# A minibinder against the molybdopterin synthase catalytic subunit

The starting design was an 88-residue minibinder that laid helices 1 and 3 against the catalytic subunit of molybdopterin synthase. Nothing was measured experimentally: all structures and binding effects are computed predictions.

Target sequence: MSLEQVTKADQPATDDDAMLVRVQREDFSIDEELKRVRRRSKRIGGIAMFLGTARDRSKGKDVDGITFEHYEGMAQKKLREIRERAIKDFGVIEVLVLHRYGEITIGENIVLIIAAAEHRAEAFRACQWAIDELKQITPIWKLEHTPEGEVWVEEHP

Starting binder: QNHREDYREIIEALFEAFKELEEALEKSGGKMNKEELKELAIKSFLEYLEKMLKKAKEAGFSEEQIENMIKQHARMFIFFFKYLLEQM

Co-folded model of the target and the binder:
Amino acid sequence: MSLEQVTKADQPATDDDAMLVRVQREDFSIDEELKRVRRRSKRIGGIAMFLGTARDRSKGKDVDGITFEHYEGMAQKKLREIRERAIKDFGVIEVLVLHRYGEITIGENIVLIIAAAEHRAEAFRACQWAIDELKQITPIWKLEHTPEGEVWVEEHP
Amino acid sequence: QNHREDYREIIEALFEAFKELEEALEKSGGKMNKEELKELAIKSFLEYLEKMLKKAKEAGFSEEQIENMIKQHARMFIFFFKYLLEQM
């Protein structure tokens, strides 16, 4: 392990940990986020990833766009809890959780989860669990824009 | 006709109601119990709802859109209320 890696592992939970859990308006680069996760450890031997994107259909009707709304701080707290629990319960090395808010165009990225582990089995299990938990407990509310008007979606808390 | 700005203004008012509740709990210094928080949350939501309905009517929202907003914003308020309870 390099001196830089040892120093990073001993740092207090500050900017580096904050970058692993984000609620942000801006789009993201999958490549850059994978690099961020891979830098955490050379022991990573398996990475599972979920990318959620904006679809043009919902429950049998056309969707022209989506707006995600959140109350400052609340979603961030829940996403941090998801990361911490995924690491603990599945014994994975790292989990990144990133969700966008604001206006999202059809085909654009919405949410990224990366679970990195020594081996593939726990990486897949952690990733699957994390996206299911996110949808269940995370207060990021979806307003769908349809040709008939706007509708708040009931699928989130 | 263009409801995007109206929806933005409505959600901003909802989040301002959230902020006022959160500040009231913080300012209580631990003296507010869960029943008192519930009573304040109900009052806050009803005041918000009255304002939202007036704005939605003036902006020409349909009855279906208003029903959707009432249902979902009530769920959002309930979620926020539970979030505050966790901090107690």
């Amino acid at each position: 392990m390099s001196l830089e890696q040892v120093t990073k592992a001993d740092q207090p939970a500050t900017d580096d940990d904050a970058m692993l859990v984000r609620v942000q308006r801006e789009d993201f680069s999958i490549d850059e986020e994978l690099k961020r996760v891979r830098r955490r450890s050379k022991r990573i031997g398996g990475i599972a990833m979920f990318l959620g994107t904006a679809r043009d259909r919902s429950k049998g009707k056309d969707v022209d766009g989506i707006t995600f709304e959140h109350y400052e701080g609340m979603a961030q707290k829940k996403l941090r809890e998801i990361r911490e629990r995924a690491i603990k319960d599945f014994g994975v090395i790292e989990v990144l959780v990133l969700h966008r808010y604001g206006e999202i165009t059809i085909g654009e990225n919405i949410v990224l989860i990366i679970a990195a582990a020594e081996h593939r089995a726990e990486a897949f299990r952690a990733c699957q669990w994390a996206i299911d938990e996110l949808k269940q407990i995370t207060p990021i509310w979806k307003l769908e824009h349809t040709p008939e008007g706007e509708v708040w979606v009931e699928e989130h808390p | 006709q263009n409801h995007r700005e109206d929806y933005r203004e409505i959600i901003e008012a909802l989040f301002e109601a959230f902020k006022e509740l959160e500040e009231a709990l913080e300012k209580s210094g631990g003296k507010m119990n869960k029943e008192e928080l519930k009573e304040l949350a109900i009052k806050s939501f009803l005041e918000y709802l009255e304002k939202m309905l007036k704005k939605a009517k003036e902006a020409g929202f349909s009855e279906e859109q208003i029903e959707n907003m009432i249902k979902q914003h009530a769920r959002m308020f309930i979620f926020f209320f539970k979030y505050l309870l966790e901090q107690m």

On binder helix 1, F15, F18 and E22 gathered around the target's loop residue Y71, while Y7 and I11 reached strand residues including L143 and W152. On helix 3, N68, Q72, H73 and M76 surrounded target W152. Further along, F79, F80 and Y83 covered target M74, and E86 paired with target K78.

## The Y71 loop and the M74 helix

The first design carried F15H/Y83A, and predicted binding worsened sharply. Binder F15 had rested against target E69, H70, Y71 and W141, and binder Y83 against target M74. The variant could not be placed reliably. Both mutations reduced hydrophobic surface, a plausible cause, but their effects could not be separated.

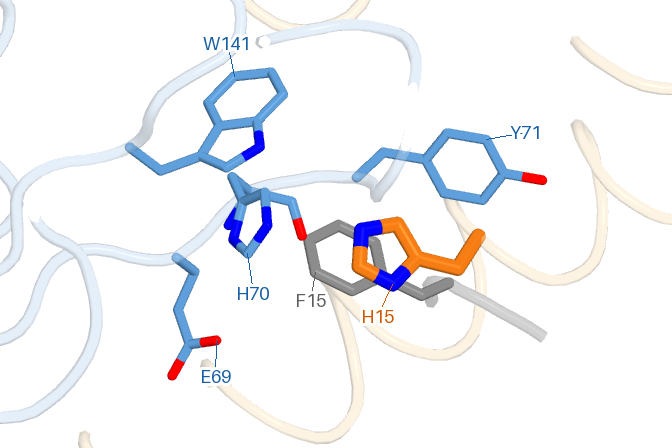
F15H is shown with target E69, H70, Y71 and W141, with the old side chain gray, the new one orange and target residues blue. These views use one predicted model apiece and draw its polar contacts as dashes; the discussion ignores those that don't recur across predictions.

With F15L alone, the target was predicted to find the binder a looser partner than the starting design. Leucine kept the contact with target Y71 but no longer reached E69, H70 or W141, and the backbone hydrogen bond from binder K19 to target Y71 disappeared. The smaller side chain apparently filled this site less well than a flat ring.

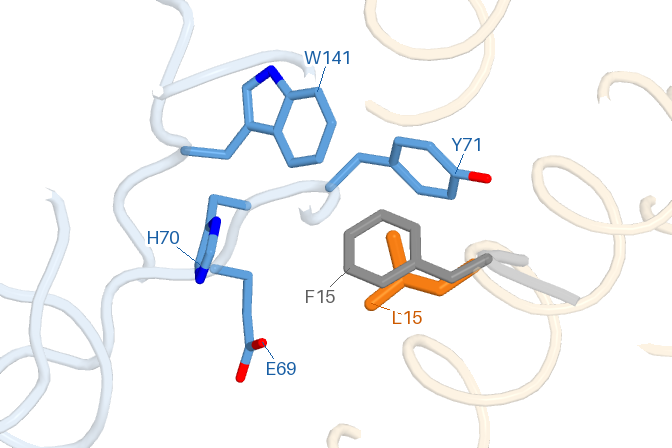
F15L is shown among target E69, H70, Y71 and W141.

Our model suggested that E86I, near the end of helix 3, greatly hindered recognition of the target. Glutamate had formed a salt bridge with target K78, whereas isoleucine only grazed target E81. Hydrogen bonds to target Y71 and W152 were also lost, so the cost may have extended beyond the missing charge pair.

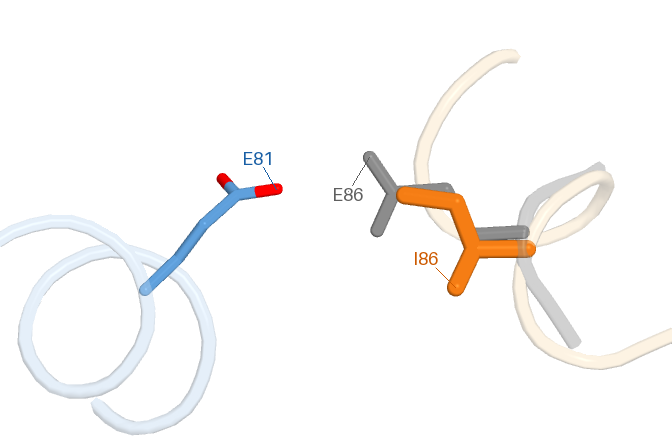
E86I is shown beside target E81, with the old binder laid onto the new pose.

For E22Y/Q87L, the computed consequence was much weaker binding. Binder E22 had hydrogen-bonded to target Y71, while binder Q87 had only brushed target K77. No dependable pose emerged. Losing the glutamate's bond is a possible explanation, though the pair did not isolate it.

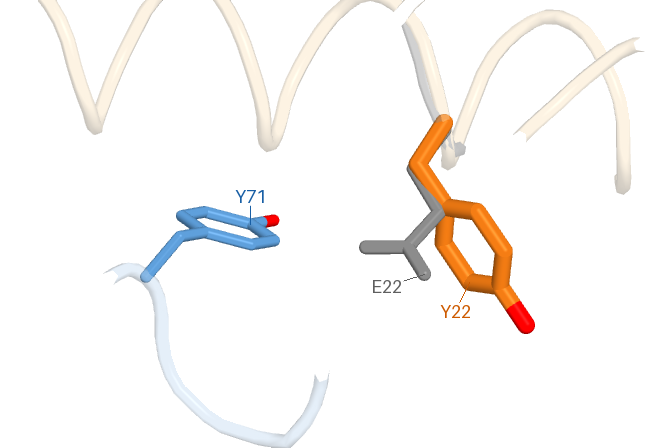
E22Y is shown near target Y71, with the variant laid onto the earlier design's pose.

Introducing K19Q into helix 1 made the binder a far looser partner in the prediction. The backbone hydrogen bond to target Y71 gave way to a marginal contact, and binder N68 and H73 lost their packing against target W152. Glutamine has the same backbone atoms as lysine, so the local chemistry did not readily explain these losses.

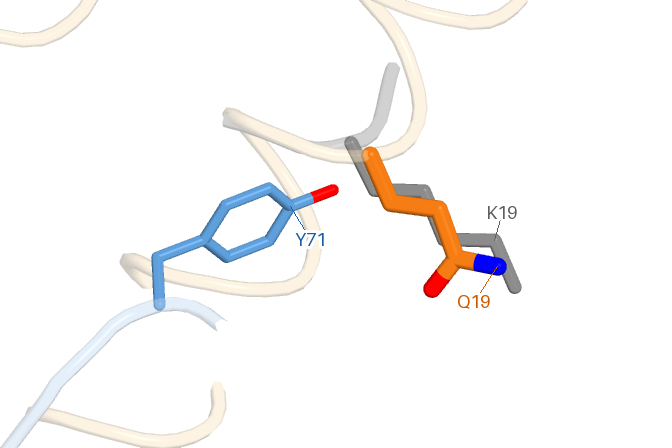
K19Q is shown next to target Y71.

Modelling indicated that F15V strongly impaired recognition. The ring's contacts with target E69, H70, Y71 and W141 were replaced by no trustworthy binding arrangement. Valine is short and branches near the backbone, so it probably filled the site poorly and may also have suited helix 1 less well.

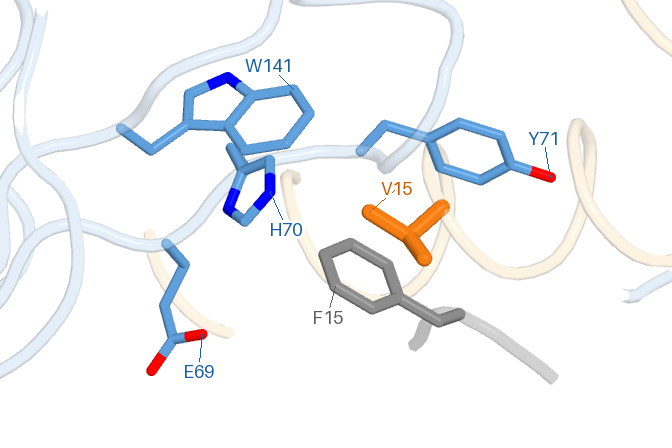
F15V is shown with target E69, H70, Y71 and W141.

Next came F15Y, and predicted binding fell steeply. Tyrosine still lay against target H70, Y71 and W141 and added a hydrogen bond to the H70 backbone. However, the contact with target E69 was lost, as was the bond from binder K19 to target Y71. The site seemed to accommodate an extra hydroxyl only at a cost, and the starting design remained the best so far.

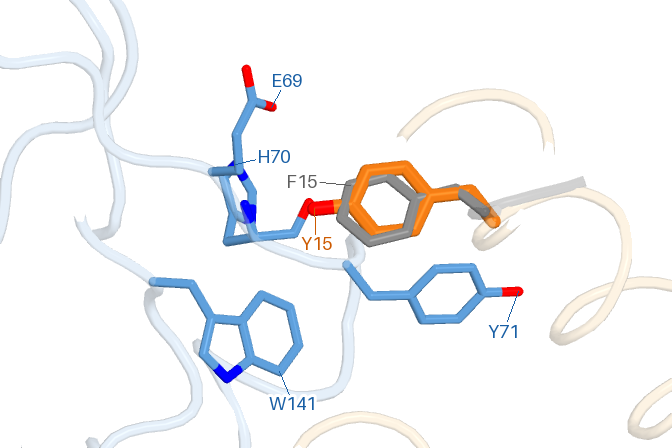
F15Y is shown against target E69, H70, Y71 and W141.

## The W141 and W152 strands

With Y7E/F79M built in, the target was expected to find an essentially unchanged partner. On helix 1, E7 retained tyrosine's packing against target L143 and E150, and exchanged a hydrogen bond to the E150 backbone for one to target W152. On helix 3, F79 had touched target M74, I137, P139 and P157, while methionine touched P139 and W141. Gains and losses may have balanced, and neither mutation was carried forward.

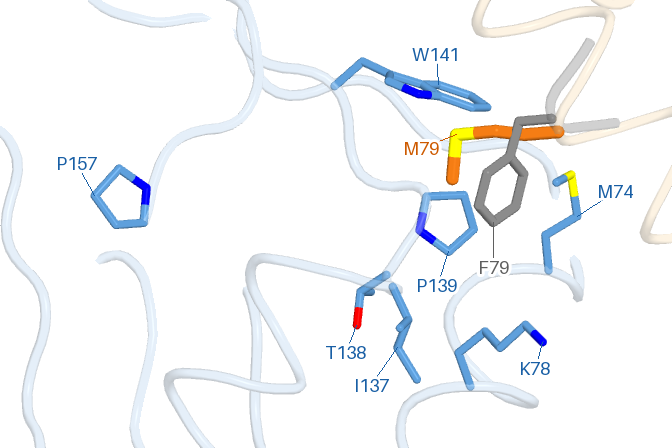
F79M is shown with target M74, K78, I137, T138, P139, W141 and P157.

Our model suggested that N68Q/R75L, both on helix 3, hindered recognition. N68 had packed against target W152 and hydrogen-bonded to its backbone, but the longer glutamine scarcely met it. R75 had formed a salt bridge with target E154, whereas leucine found no lasting partner. Binder H73 also lost its hold on target W152. Either mutation could have been responsible.

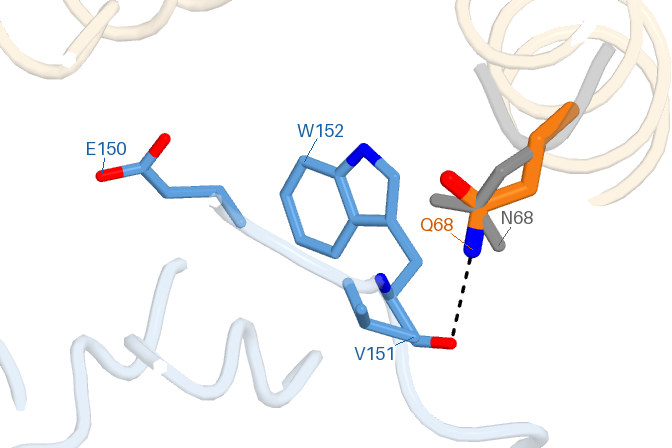
N68Q is shown alongside target E150, V151 and W152.

In the case of H73Y, also on helix 3, predicted binding improved. Like histidine, tyrosine both packed against target W152 and hydrogen-bonded to it. Elsewhere, binder R4 gained a hydrogen bond to target H145, and binder E86 a salt bridge with target K77. The larger ring may have fitted the tryptophan better, although the local contacts were of the same kinds. This became the best design so far, and H73Y was carried forward.

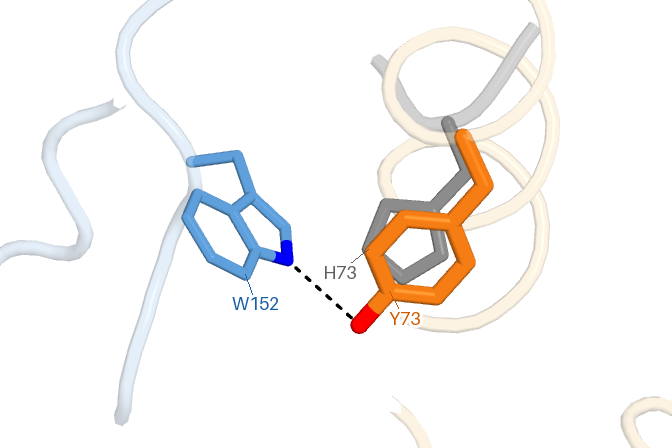
H73Y is shown beside target W152.

## Around Y71, M74 and the W152 backbone

Adding F18L/N68W to the H73Y design gave a much looser predicted partner. Binder F18 had leaned on target Y71, and binder N68 had bonded to the backbone of target W152. The variant had no convincing pose. Removing a ring at one site or crowding a small polar position at the other could each have disturbed the fit.

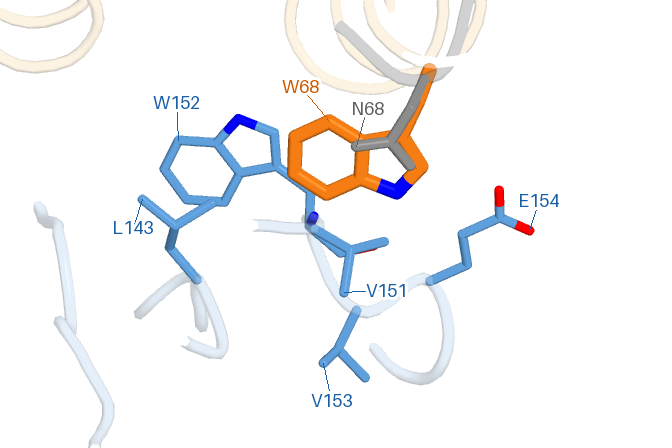
N68W is shown with target L143, V151, W152, V153 and E154, with the variant laid onto the earlier design's pose.

The calculations suggested that E22F severely hindered recognition. Glutamate's hydrogen bond to target Y71 vanished, and phenylalanine made no stable contact in return. Binder F15 also lost touch with target E69. As with the earlier design containing E22Y, the result fitted a preference for a flexible hydrogen-bond acceptor over an aromatic ring.

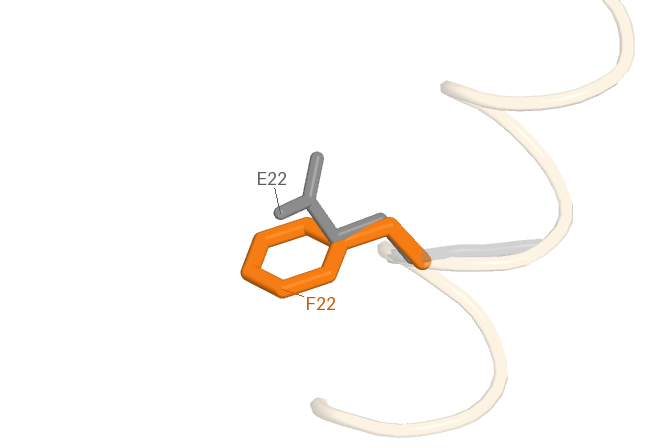
E22F is shown with the old binder laid onto the new pose and no target residue close enough to draw.

For F18V/Y83V, modelled binding was far worse than in the best design so far. V18 still touched target Y71, and V83 kept the contact with target M74 while adding K78. Elsewhere, some packing was gained, but binder F15 lost target E69 and binder E86 lost its bridge to target K77. Valines probably buried less surface than the rings and suit helices less well, though neither mutation was tested alone.

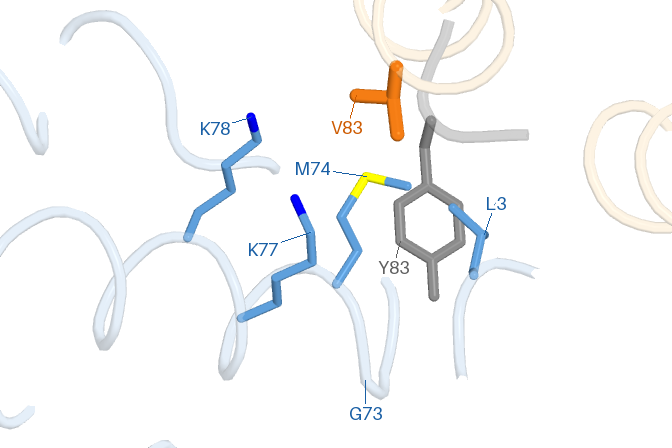
Y83V is shown with target L3, G73, M74, K77 and K78.

## The stretch from E150 to E154

When N2S/Q72M was added, the target was predicted to find the binder a tighter partner. In the binder's N-terminal loop, N2 had hardly reached target E150, but serine hydrogen-bonded to it, as did the backbone of neighbouring H3. On helix 3, Q72 had packed against target W152, and methionine extended this to E154. Binder Y7 also gained contact with target W152. A better anchored terminus, more hydrophobic cover for the tryptophan, or both may have helped. Both mutations joined H73Y in the best design so far.

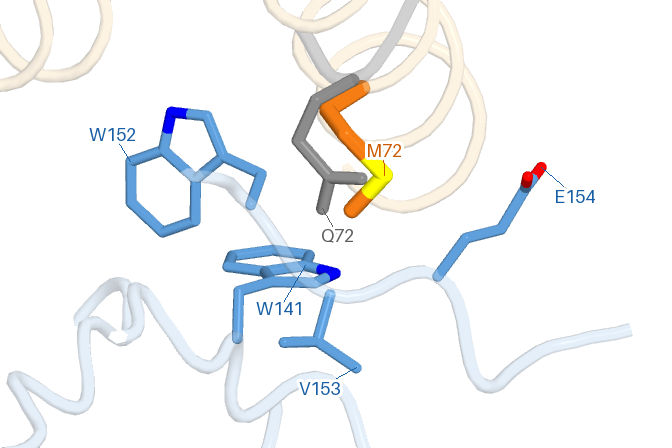
Q72M is shown with target W141, W152, V153 and E154.

Our model suggested that Y7K weakened recognition relative to that design. Lysine preserved the hydrogen bond to the backbone of target E150 but lost tyrosine's packing against target L143, E150 and W152. Binder I11 also slipped off target W152. A positive charge near the target's glutamate apparently could not make up for that packing, and Y7 was retained.

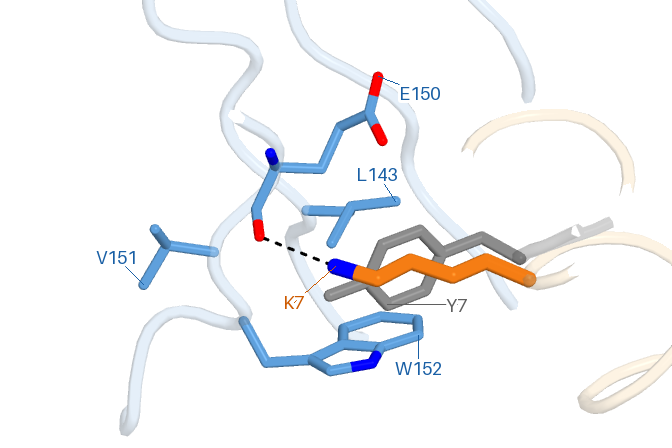
Y7K is shown with target L143, E150, V151 and W152.

## The whole interface

The best design overall carried N2S/Q72M/H73Y. It was predicted to bind better than the starting design, with a confidently modelled interface.

Final binder: QSHREDYREIIEALFEAFKELEEALEKSGGKMNKEELKELAIKSFLEYLEKMLKKAKEAGFSEEQIENMIKMYARMFIFFFKYLLEQM

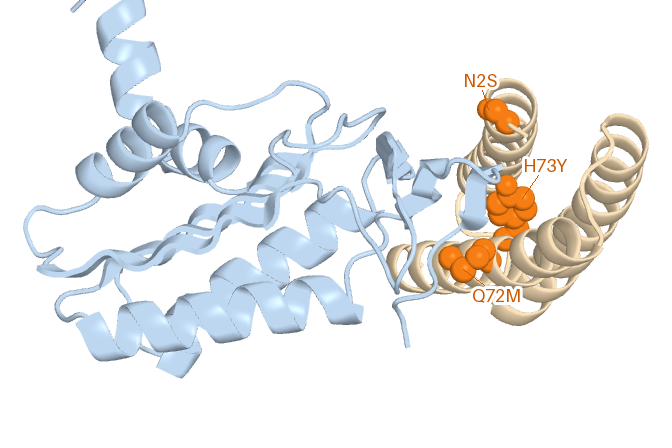
The final complex is shown with the target pale blue, the binder pale orange and side chains that differ from the start as orange spheres.

The predictions favor a binder that holds both Y71 and W152 of the target. At the Y71 loop, they favor phenylalanine at binder position 15, where smaller side chains and tyrosine all fared worse, supported by K19 and a hydrogen-bonding E22. Around target W152, they favor tyrosine at binder position 73 and a side chain at position 7 that packs against the strands. Methionine at 72 and serine at 2, the latter bonding to target E150, were favored as a pair.

Along the target's M74 helix, the predictions favor an acidic residue at binder position 86, facing target K77 or K78. Keeping the binder's aromatic F18 and Y83, small polar N68 and positive R75 also looks prudent, although that evidence came only from paired mutations. The main changes to avoid are shrinking the rings that face target Y71 and replacing hydrogen-bonding or salt-bridging residues such as binder E22 and E86 with hydrophobic ones.